# A minibinder for an Actinomyces DUF3168 domain-containing protein

Target, possibly one domain of the protein: MTATPRAVDAKEILLTWLTDQVSVPVVSTRPDNKDAPATFVRLLLTGGTGRHDRALHTTQLTIDSYAPTTAAAVELALAVDAAVHGAVAGLSPVVRVSGTSPSESPDPDTTSARATATYQITTRLLT

Starting binder: SSLLDRIADTLLAIYDVIDNVIPDADSYLTSDVMDGMGDRVEDFLTSGVSADEAVEEFVKFFNENGIPVSPELVRRLKRVFERALQ

Backbone model:
């Protein structure tokens, strides 16, 4: 009797991957403003098409890049973009990545600049 | 390899074709389209139909969903399905 396949926690494996790939803190929860680093990355699980075609699972992640200036936030977001796409080659079980170009997205709860991009992360199922 | 592995490998090859041939490919890959492609790959791998029949079914599906079909897309899909039977 074989085990039923299940989805990978794509947020957790991407968080670990990005922590290794970028030089700034990578977090799930935005720090309180008084504790926040000047520059950091935050991952949110924001949905996904879910399990499809019985063999793959797609998760949507929204990734926020915070920095002191808009130019720095966009630059960080582009570095994150390269790292996320690099997961196809470097991070099993990730097999496909697609996403939007980073866009400027000021956060009204902070004075820091923010750039945001959304990615579809497709993984093989766990058996 | 398992059926699940064969479905996944075939779908990934199809996604590679779509990504390389269709401009703005992600705009067409809705949940319904992705589910429909998966169903059709599974049917292909379990039914014994030919690669040409699988391509015909995919072209019909793409047309129904407004996905552009070119001769290059058809050629590449045929190669994917031929390899999946080996």
């Amino acid at each position: 009797m074989t085990a039923t396949p299940r989805a990978v926690d794509a947020k957790e494996i991407l968080l670990t991957w990005l922590t290794d790939q970028v030089s700034v803190p990578v977090v799930s929860t935005r720090p309180d403003n008084k504790d926040a680093p000047a520059t950091f990355v935050r991952l949110l699980l924001t949905g996904g098409t879910g399990r499809h075609d019985r063999a793959l699972h797609t998760t949507q992640l929204t990734i926020d890049s915070y920095a002191p200036t808009t130019a720095a936030a966009v630059e960080l977001a582009l570095a994150v973009d390269a790292a996320v796409h690099g997961a196809v080659a470097g991070l099993s079980p990730v097999v496909r990545v697609s996403g939007t170009s980073p866009s400027e997205s000021p956060d009204p709860d902070t004075t820091s600049a923010r750039a945001t991009a959304t990615y579809q992360i497709t993984t093989r199922l766990l058996t | 390899s398992s059926l699940l592995d064969r479905i996944a490998d075939t779908l990934l090859a199809i996604y590679d074709v779509i990504d390389n041939v269709i401009p703005d490919a992600d705009s067409y890959l809705t949940s319904d389209v992705m589910d429909g492609m998966g169903d059709r790959v599974e049917d292909f791998l379990t039914s014994g139909v030919s690669a040409d029949e699988a391509v015909e079914e995919f072209v019909k599906f793409f047309n129904e969903n407004g996905i552009p079909v070119s001769p290059e897309l058809v050629r590449r899909l045929k190669r994917v399905f031929e390899r999946a039977l080996q």

Every structure and effect on binding here is a computed estimate, and none has been measured.

## The binder's two contact helices

What happens when helix 1 of the starting design, the current lead for now, takes D9→W/Y15→R?

Prediction: The mutant is expected to be a much weaker binder, with no reliable placement on the target. D9 formed a salt bridge with the target's R124, and Y15 lay against its R96. Tryptophan cannot supply that charge, and arginine may repel R96.

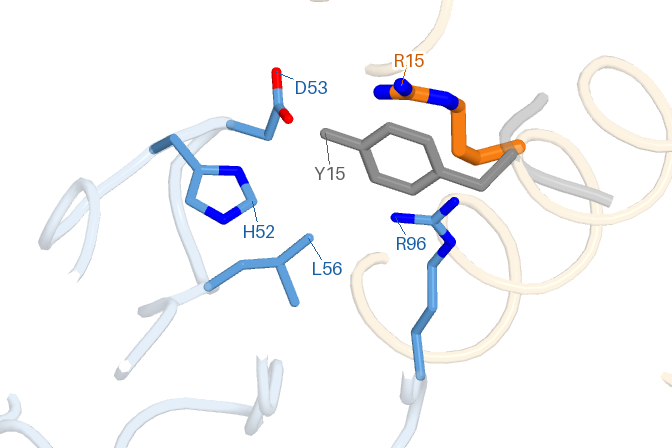
Y15→R near target H52, D53, L56 and R96, with the old side chain gray, the new one orange and target residues blue. Dashes in these pictures mark polar contacts in a single prediction; the text goes by what most predictions agree on, which may be fewer bonds.

How does Y15→Q fare alongside G38→K in helix 2?

Prediction: The modelled interface deteriorates, and the binder's position becomes uncertain. Glutamine lacks the ring that rested on target R96. G38 had no consistent contact, but lysine adds bulk and positive charge facing an arginine-rich surface.

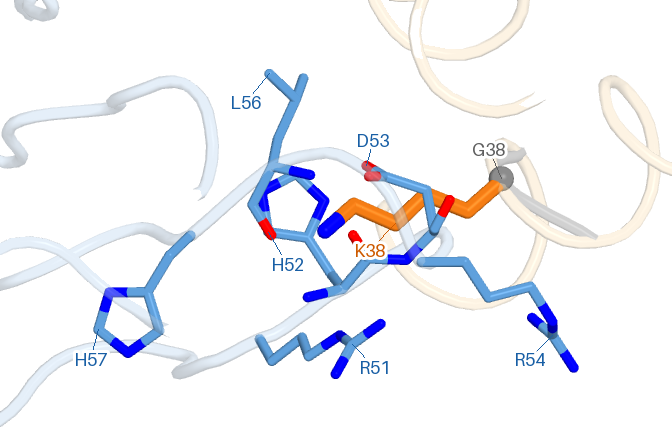
G38→K, overlaid on the earlier design's pose, near target R51, H52, D53 and R54.

What about M34→V/E42→R, both in helix 2?

Prediction: The pair is predicted to be very damaging, leaving no dependable docking. M34 only grazed target T49, D53 and T58, whereas E42 paired with R54. Reversing that charge plausibly turns attraction into repulsion, though valine, a poor helix former, may contribute.

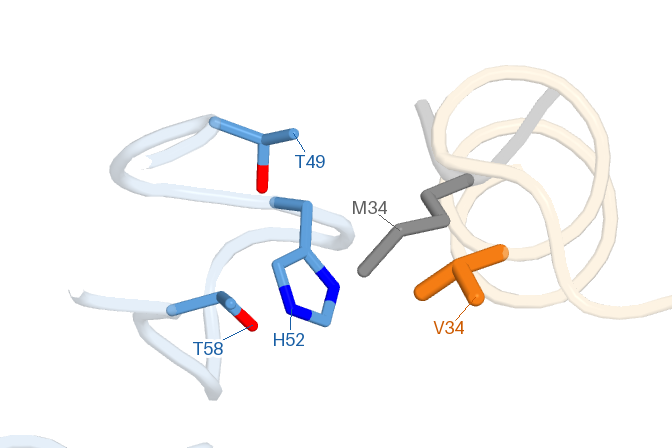
M34→V near target T49, H52 and T58.

What follows from D26→N/S31→A, in the connecting loop and helix 2?

Prediction: The substitutions are predicted to be tolerated, with little change, so the current lead stays. N26 trades the salt bridge with target R96 for a hydrogen bond and still bonds to S98. A31 meets target T49 as serine did, and binder Y15 gains a hydrogen bond to target D53. The loop's charge seems dispensable here.

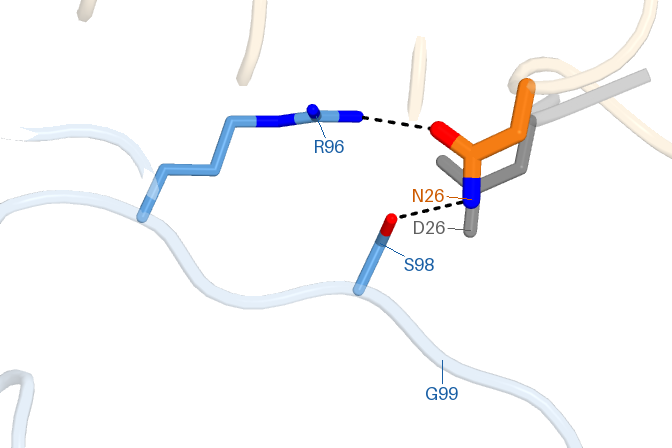
D26→N near target R96, S98 and G99.

How does helix 1 respond to L12→Y/D19→K?

Prediction: The mutant is far inferior by the score and cannot be placed with confidence. L12 sat against target V95, and D19 formed a salt bridge with R96. Lysine beside arginine is a likely penalty, but the tyrosine's effect cannot be separated from it.

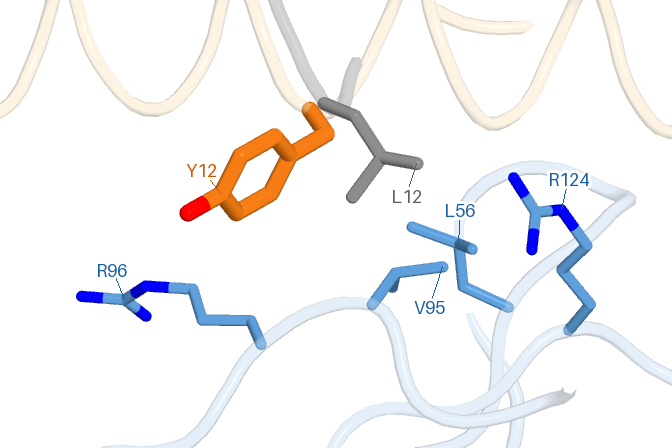
L12→Y near target L56, V95, R96 and R124.

## Helix 1 and the target's strands

What do L4→I/Y15→F, both in helix 1, do?

Prediction: This mutant is predicted to bind much more tightly and becomes the current lead. I4 keeps leucine's contacts with target P5 and A55 and adds T127. F15 still meets R96 but also reaches L56 and V95, nonpolar strand residues that should suit a ring without a hydroxyl. Neither substitution can claim the gain alone.

Elsewhere, binder D5 gains a hydrogen bond to target T127, A8 shifts from L56 to R124, and L29 settles against R96. Binder D39 loses its salt bridge with target R54.

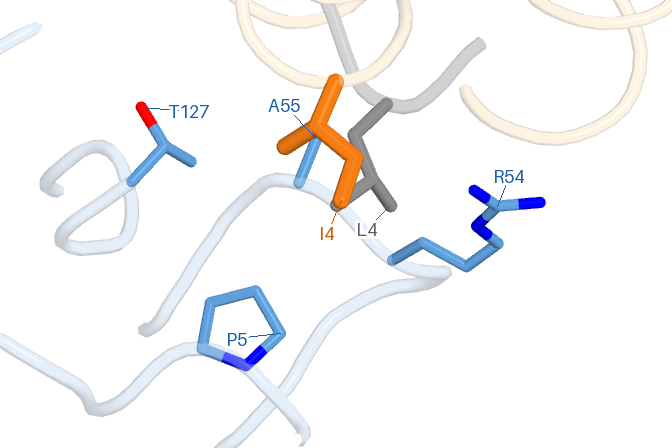
L4→I near target P5, R54, A55 and T127.

And I4→L/D5→M, at the start of that helix?

Prediction: Binding is expected to be weaker. L4 meets target R54 instead of P5, A55 and T127. Methionine loses aspartate's hydrogen bond to T127 and only brushes R124, so the end of the helix seems less well anchored.

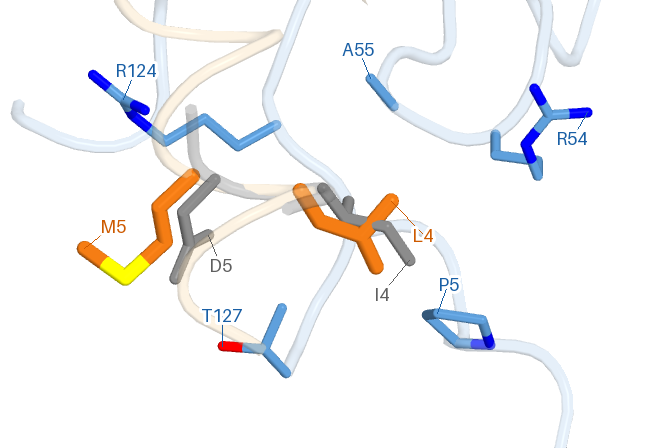
I4→L/D5→M near target P5, R54, A55, R124 and T127.

What is the effect of A8→W in helix 1 with D26→N in the loop?

Prediction: The modelled interface deteriorates sharply, and no trustworthy arrangement emerges. A8 fitted against target R124, and D26 paired with R96. Since N26 was tolerated in the starting design, crowding by tryptophan is the likelier cause.

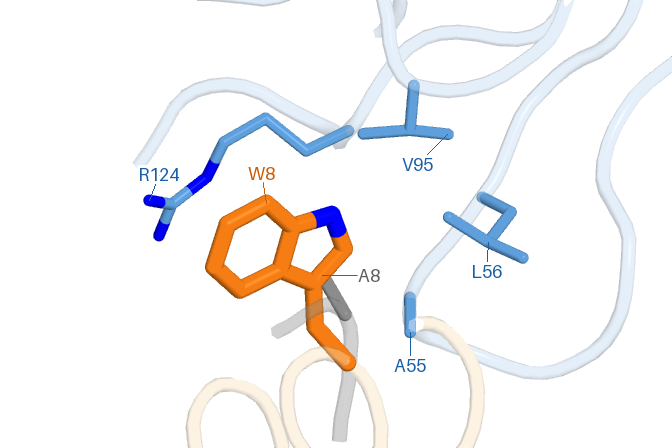
A8→W near target A55, L56, V95 and R124.

How about A8→H/D19→N, both in helix 1?

Prediction: Much weaker binding is predicted, again without a settled position. Histidine puts another ring where alanine's methyl met target R124, and asparagine removes the charge that paired with R96. Either could be responsible.

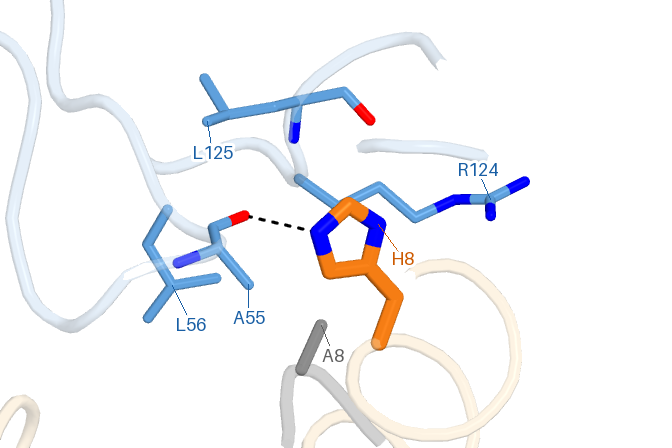
A8→H near target A55, L56, R124 and L125.

## Around the target's H52, V95 and R96

What comes of D19→Y in helix 1 with M34→E in helix 2?

Prediction: The combination is predicted to be severely damaging, and the docking is uncertain. Tyrosine gives up the salt bridge with target R96. M34 rests against target H52 in the current lead, and glutamate may be costly to bury there.

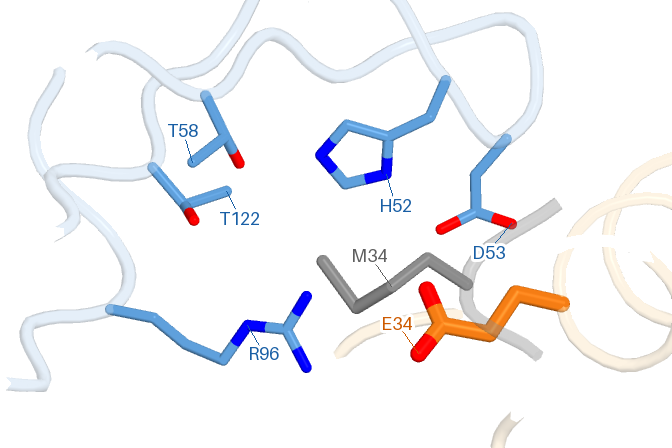
M34→E near target H52, D53, T58, R96 and T122.

How does L12→Y fare with A25→S in the loop?

Prediction: The mutant is expected to be a stronger binder and takes over as the current lead. Y12 keeps the contact with target V95 and adds a hydrogen bond to the backbone of V88, in a target helix. S25, like alanine, only skims R96. The new bond is the plausible gain, suggesting that the earlier L12→Y mutant suffered from D19→K or from its different background.

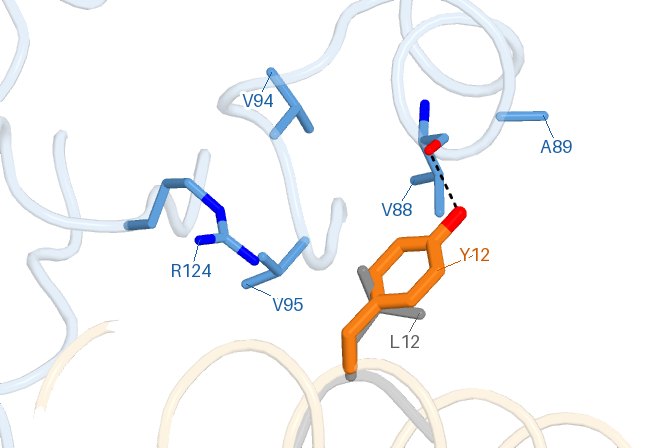
L12→Y near target V88, A89, V94, V95 and R124.

## The surface from H52 to L56, and R124

What does D5→Y/I7→T do to helix 1?

Prediction: This mutant is inferior by the score. In the current lead, D5 bridges to target R124 and hydrogen-bonds to T127, whereas Y5 makes only glancing contact with R124. T7 still meets target A55, but binder I4 no longer does. Both polar and nonpolar anchoring appear to suffer.

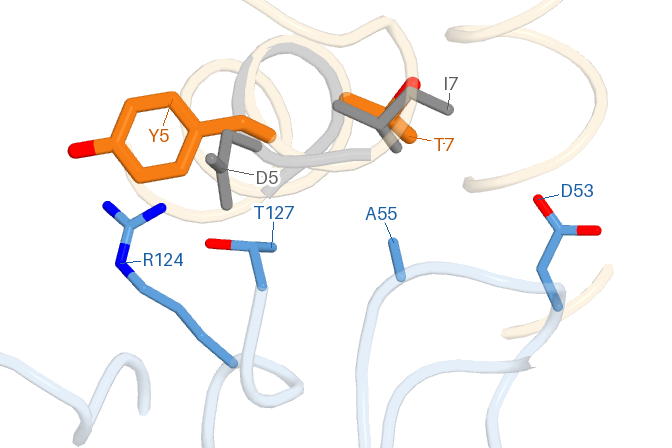
D5→Y/I7→T near target D53, A55, R124 and T127.

What about D9→N/Y12→L, a turn apart on that helix?

Prediction: The mutant is predicted to bind more weakly. N9 reduces the salt bridge with target R124 to a hydrogen bond. L12 keeps target V95 but cannot bond to V88, and binder I4 loses target T127. This fits a role for both the charge and the hydroxyl without isolating either.

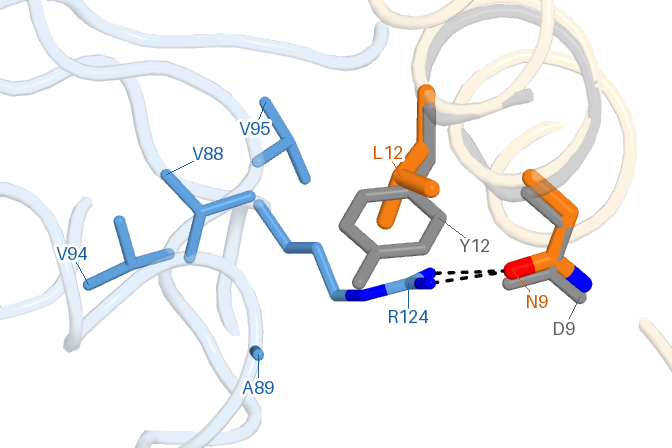
D9→N/Y12→L near target V88, A89, V94, V95 and R124.

How is D9→S received with D35→L in helix 2?

Prediction: Binding is expected to be far weaker, with no credible placement. Serine is short and uncharged, a poor replacement for the partner of target R124. D35 lightly touched target R51, H52 and D53, a polar stretch that probably offers leucine little.

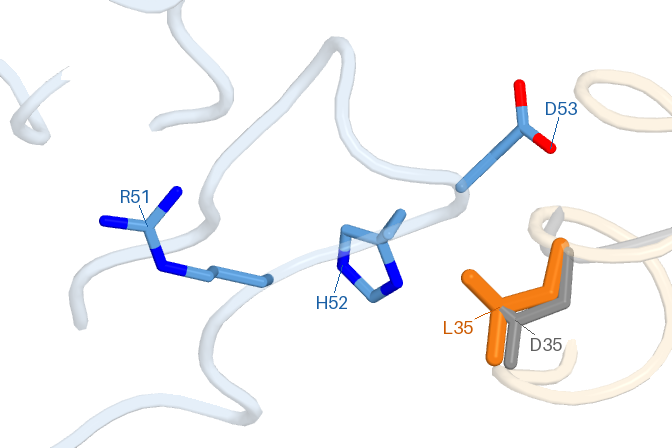
D35→L, overlaid on the earlier design's pose, near target R51, H52 and D53.

What happens with I7→S/D19→E in helix 1?

Prediction: The modelled interface deteriorates. S7 scarcely reaches target A55, which isoleucine covered. E19 keeps its charge yet loses the bridge to R96, suggesting that length matters too. A new hydrogen bond from binder D35 to target H52 does not compensate.

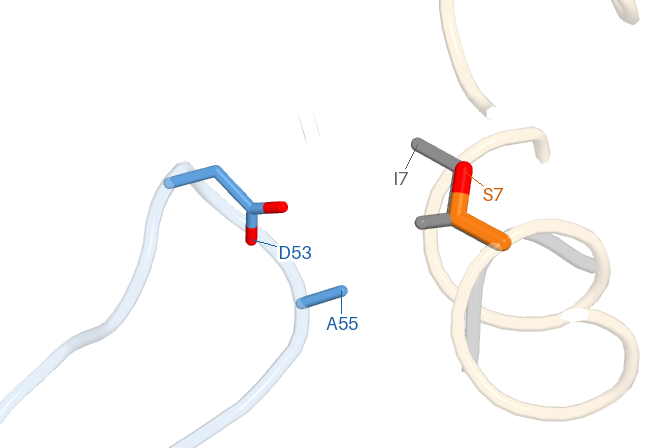
I7→S near target D53 and A55.

And D5→W/F15→N, in the same helix?

Prediction: These substitutions are predicted to be highly damaging, leaving the binder's position unresolved. Tryptophan cannot reproduce aspartate's polar links to target R124 and T127. Asparagine is probably too small and polar to cover L56, V95 and R96 as phenylalanine did.

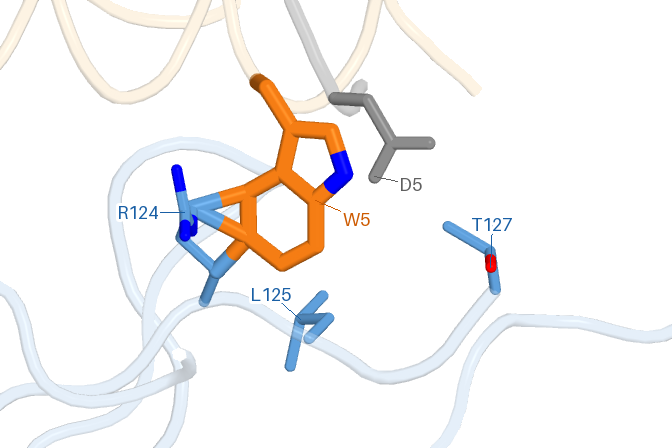
D5→W near target R124, L125 and T127.

What do D9→E/L11→I, also in helix 1, bring?

Prediction: The mutant is expected to be a much weaker binder. Yet E9 still bridges to target R124, and I11 meets L56 as leucine did. The contacts do not explain the drop.

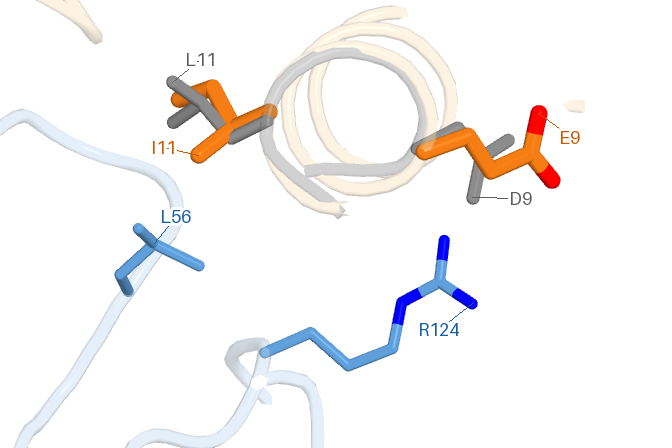
D9→E/L11→I near target L56 and R124.

How does helix 2 respond to D32→S/M34→Y?

Prediction: The modelled interface improves, and this mutant becomes the current lead. Y34 keeps methionine's contact with target H52, reaches T122 and hydrogen-bonds to R96. Position 32 has no consistent contact before or after, so the tyrosine's ring and hydroxyl are the likelier source of the gain.

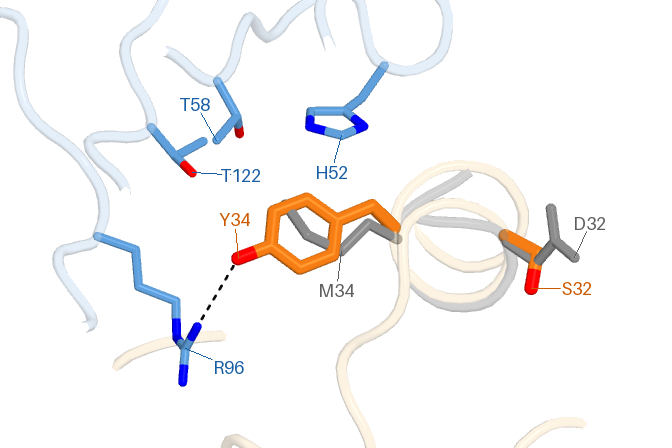
D32→S/M34→Y near target H52, T58, R96 and T122.

## What the target wants

That last mutant is the best overall, carrying L4→I/L12→Y/Y15→F/A25→S/D32→S/M34→Y. It has a confidently modelled interface and is predicted to bind much more tightly than the starting design.

Final binder: SSLIDRIADTLYAIFDVIDNVIPDSDSYLTSSVYDGMGDRVEDFLTSGVSADEAVEEFVKFFNENGIPVSPELVRRLKRVFERALQ

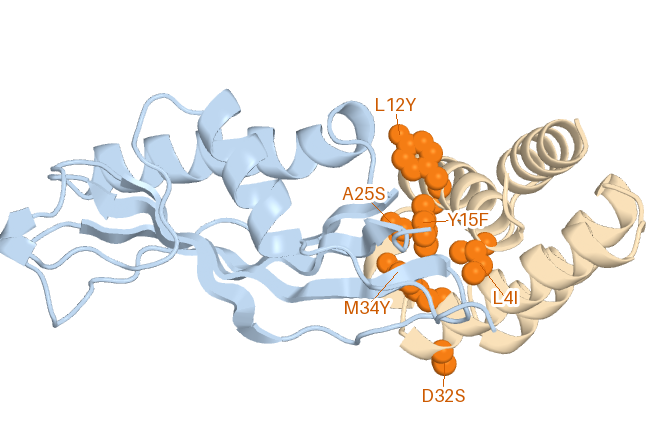
The final complex, with the target pale blue, the binder pale orange and side chains that differ from the start as orange spheres.

The predictions favor acidic partners for the target's arginines: binder D5 and D9 for R124, D19 and D26 for R96, and E42 for R54. Of these, D26 gave up its charge without apparent cost in the starting design.

They also favor a nonpolar face on helix 1, with I4 and I7 on target A55, L11 on L56, F15 across L56, V95 and R96, and a small A8 against R124. Tyrosines at binder positions 12 and 34 add both surface contact and hydrogen bonds, to the target's V88 backbone and R96 respectively.

Although substitutions were only tried in pairs, the predictions argue against positive charges facing the arginines, bulk at binder position 8, small polar residues at 7 or 15, and replacing the aspartates at 5, 9 or 19, even with glutamate at the latter two.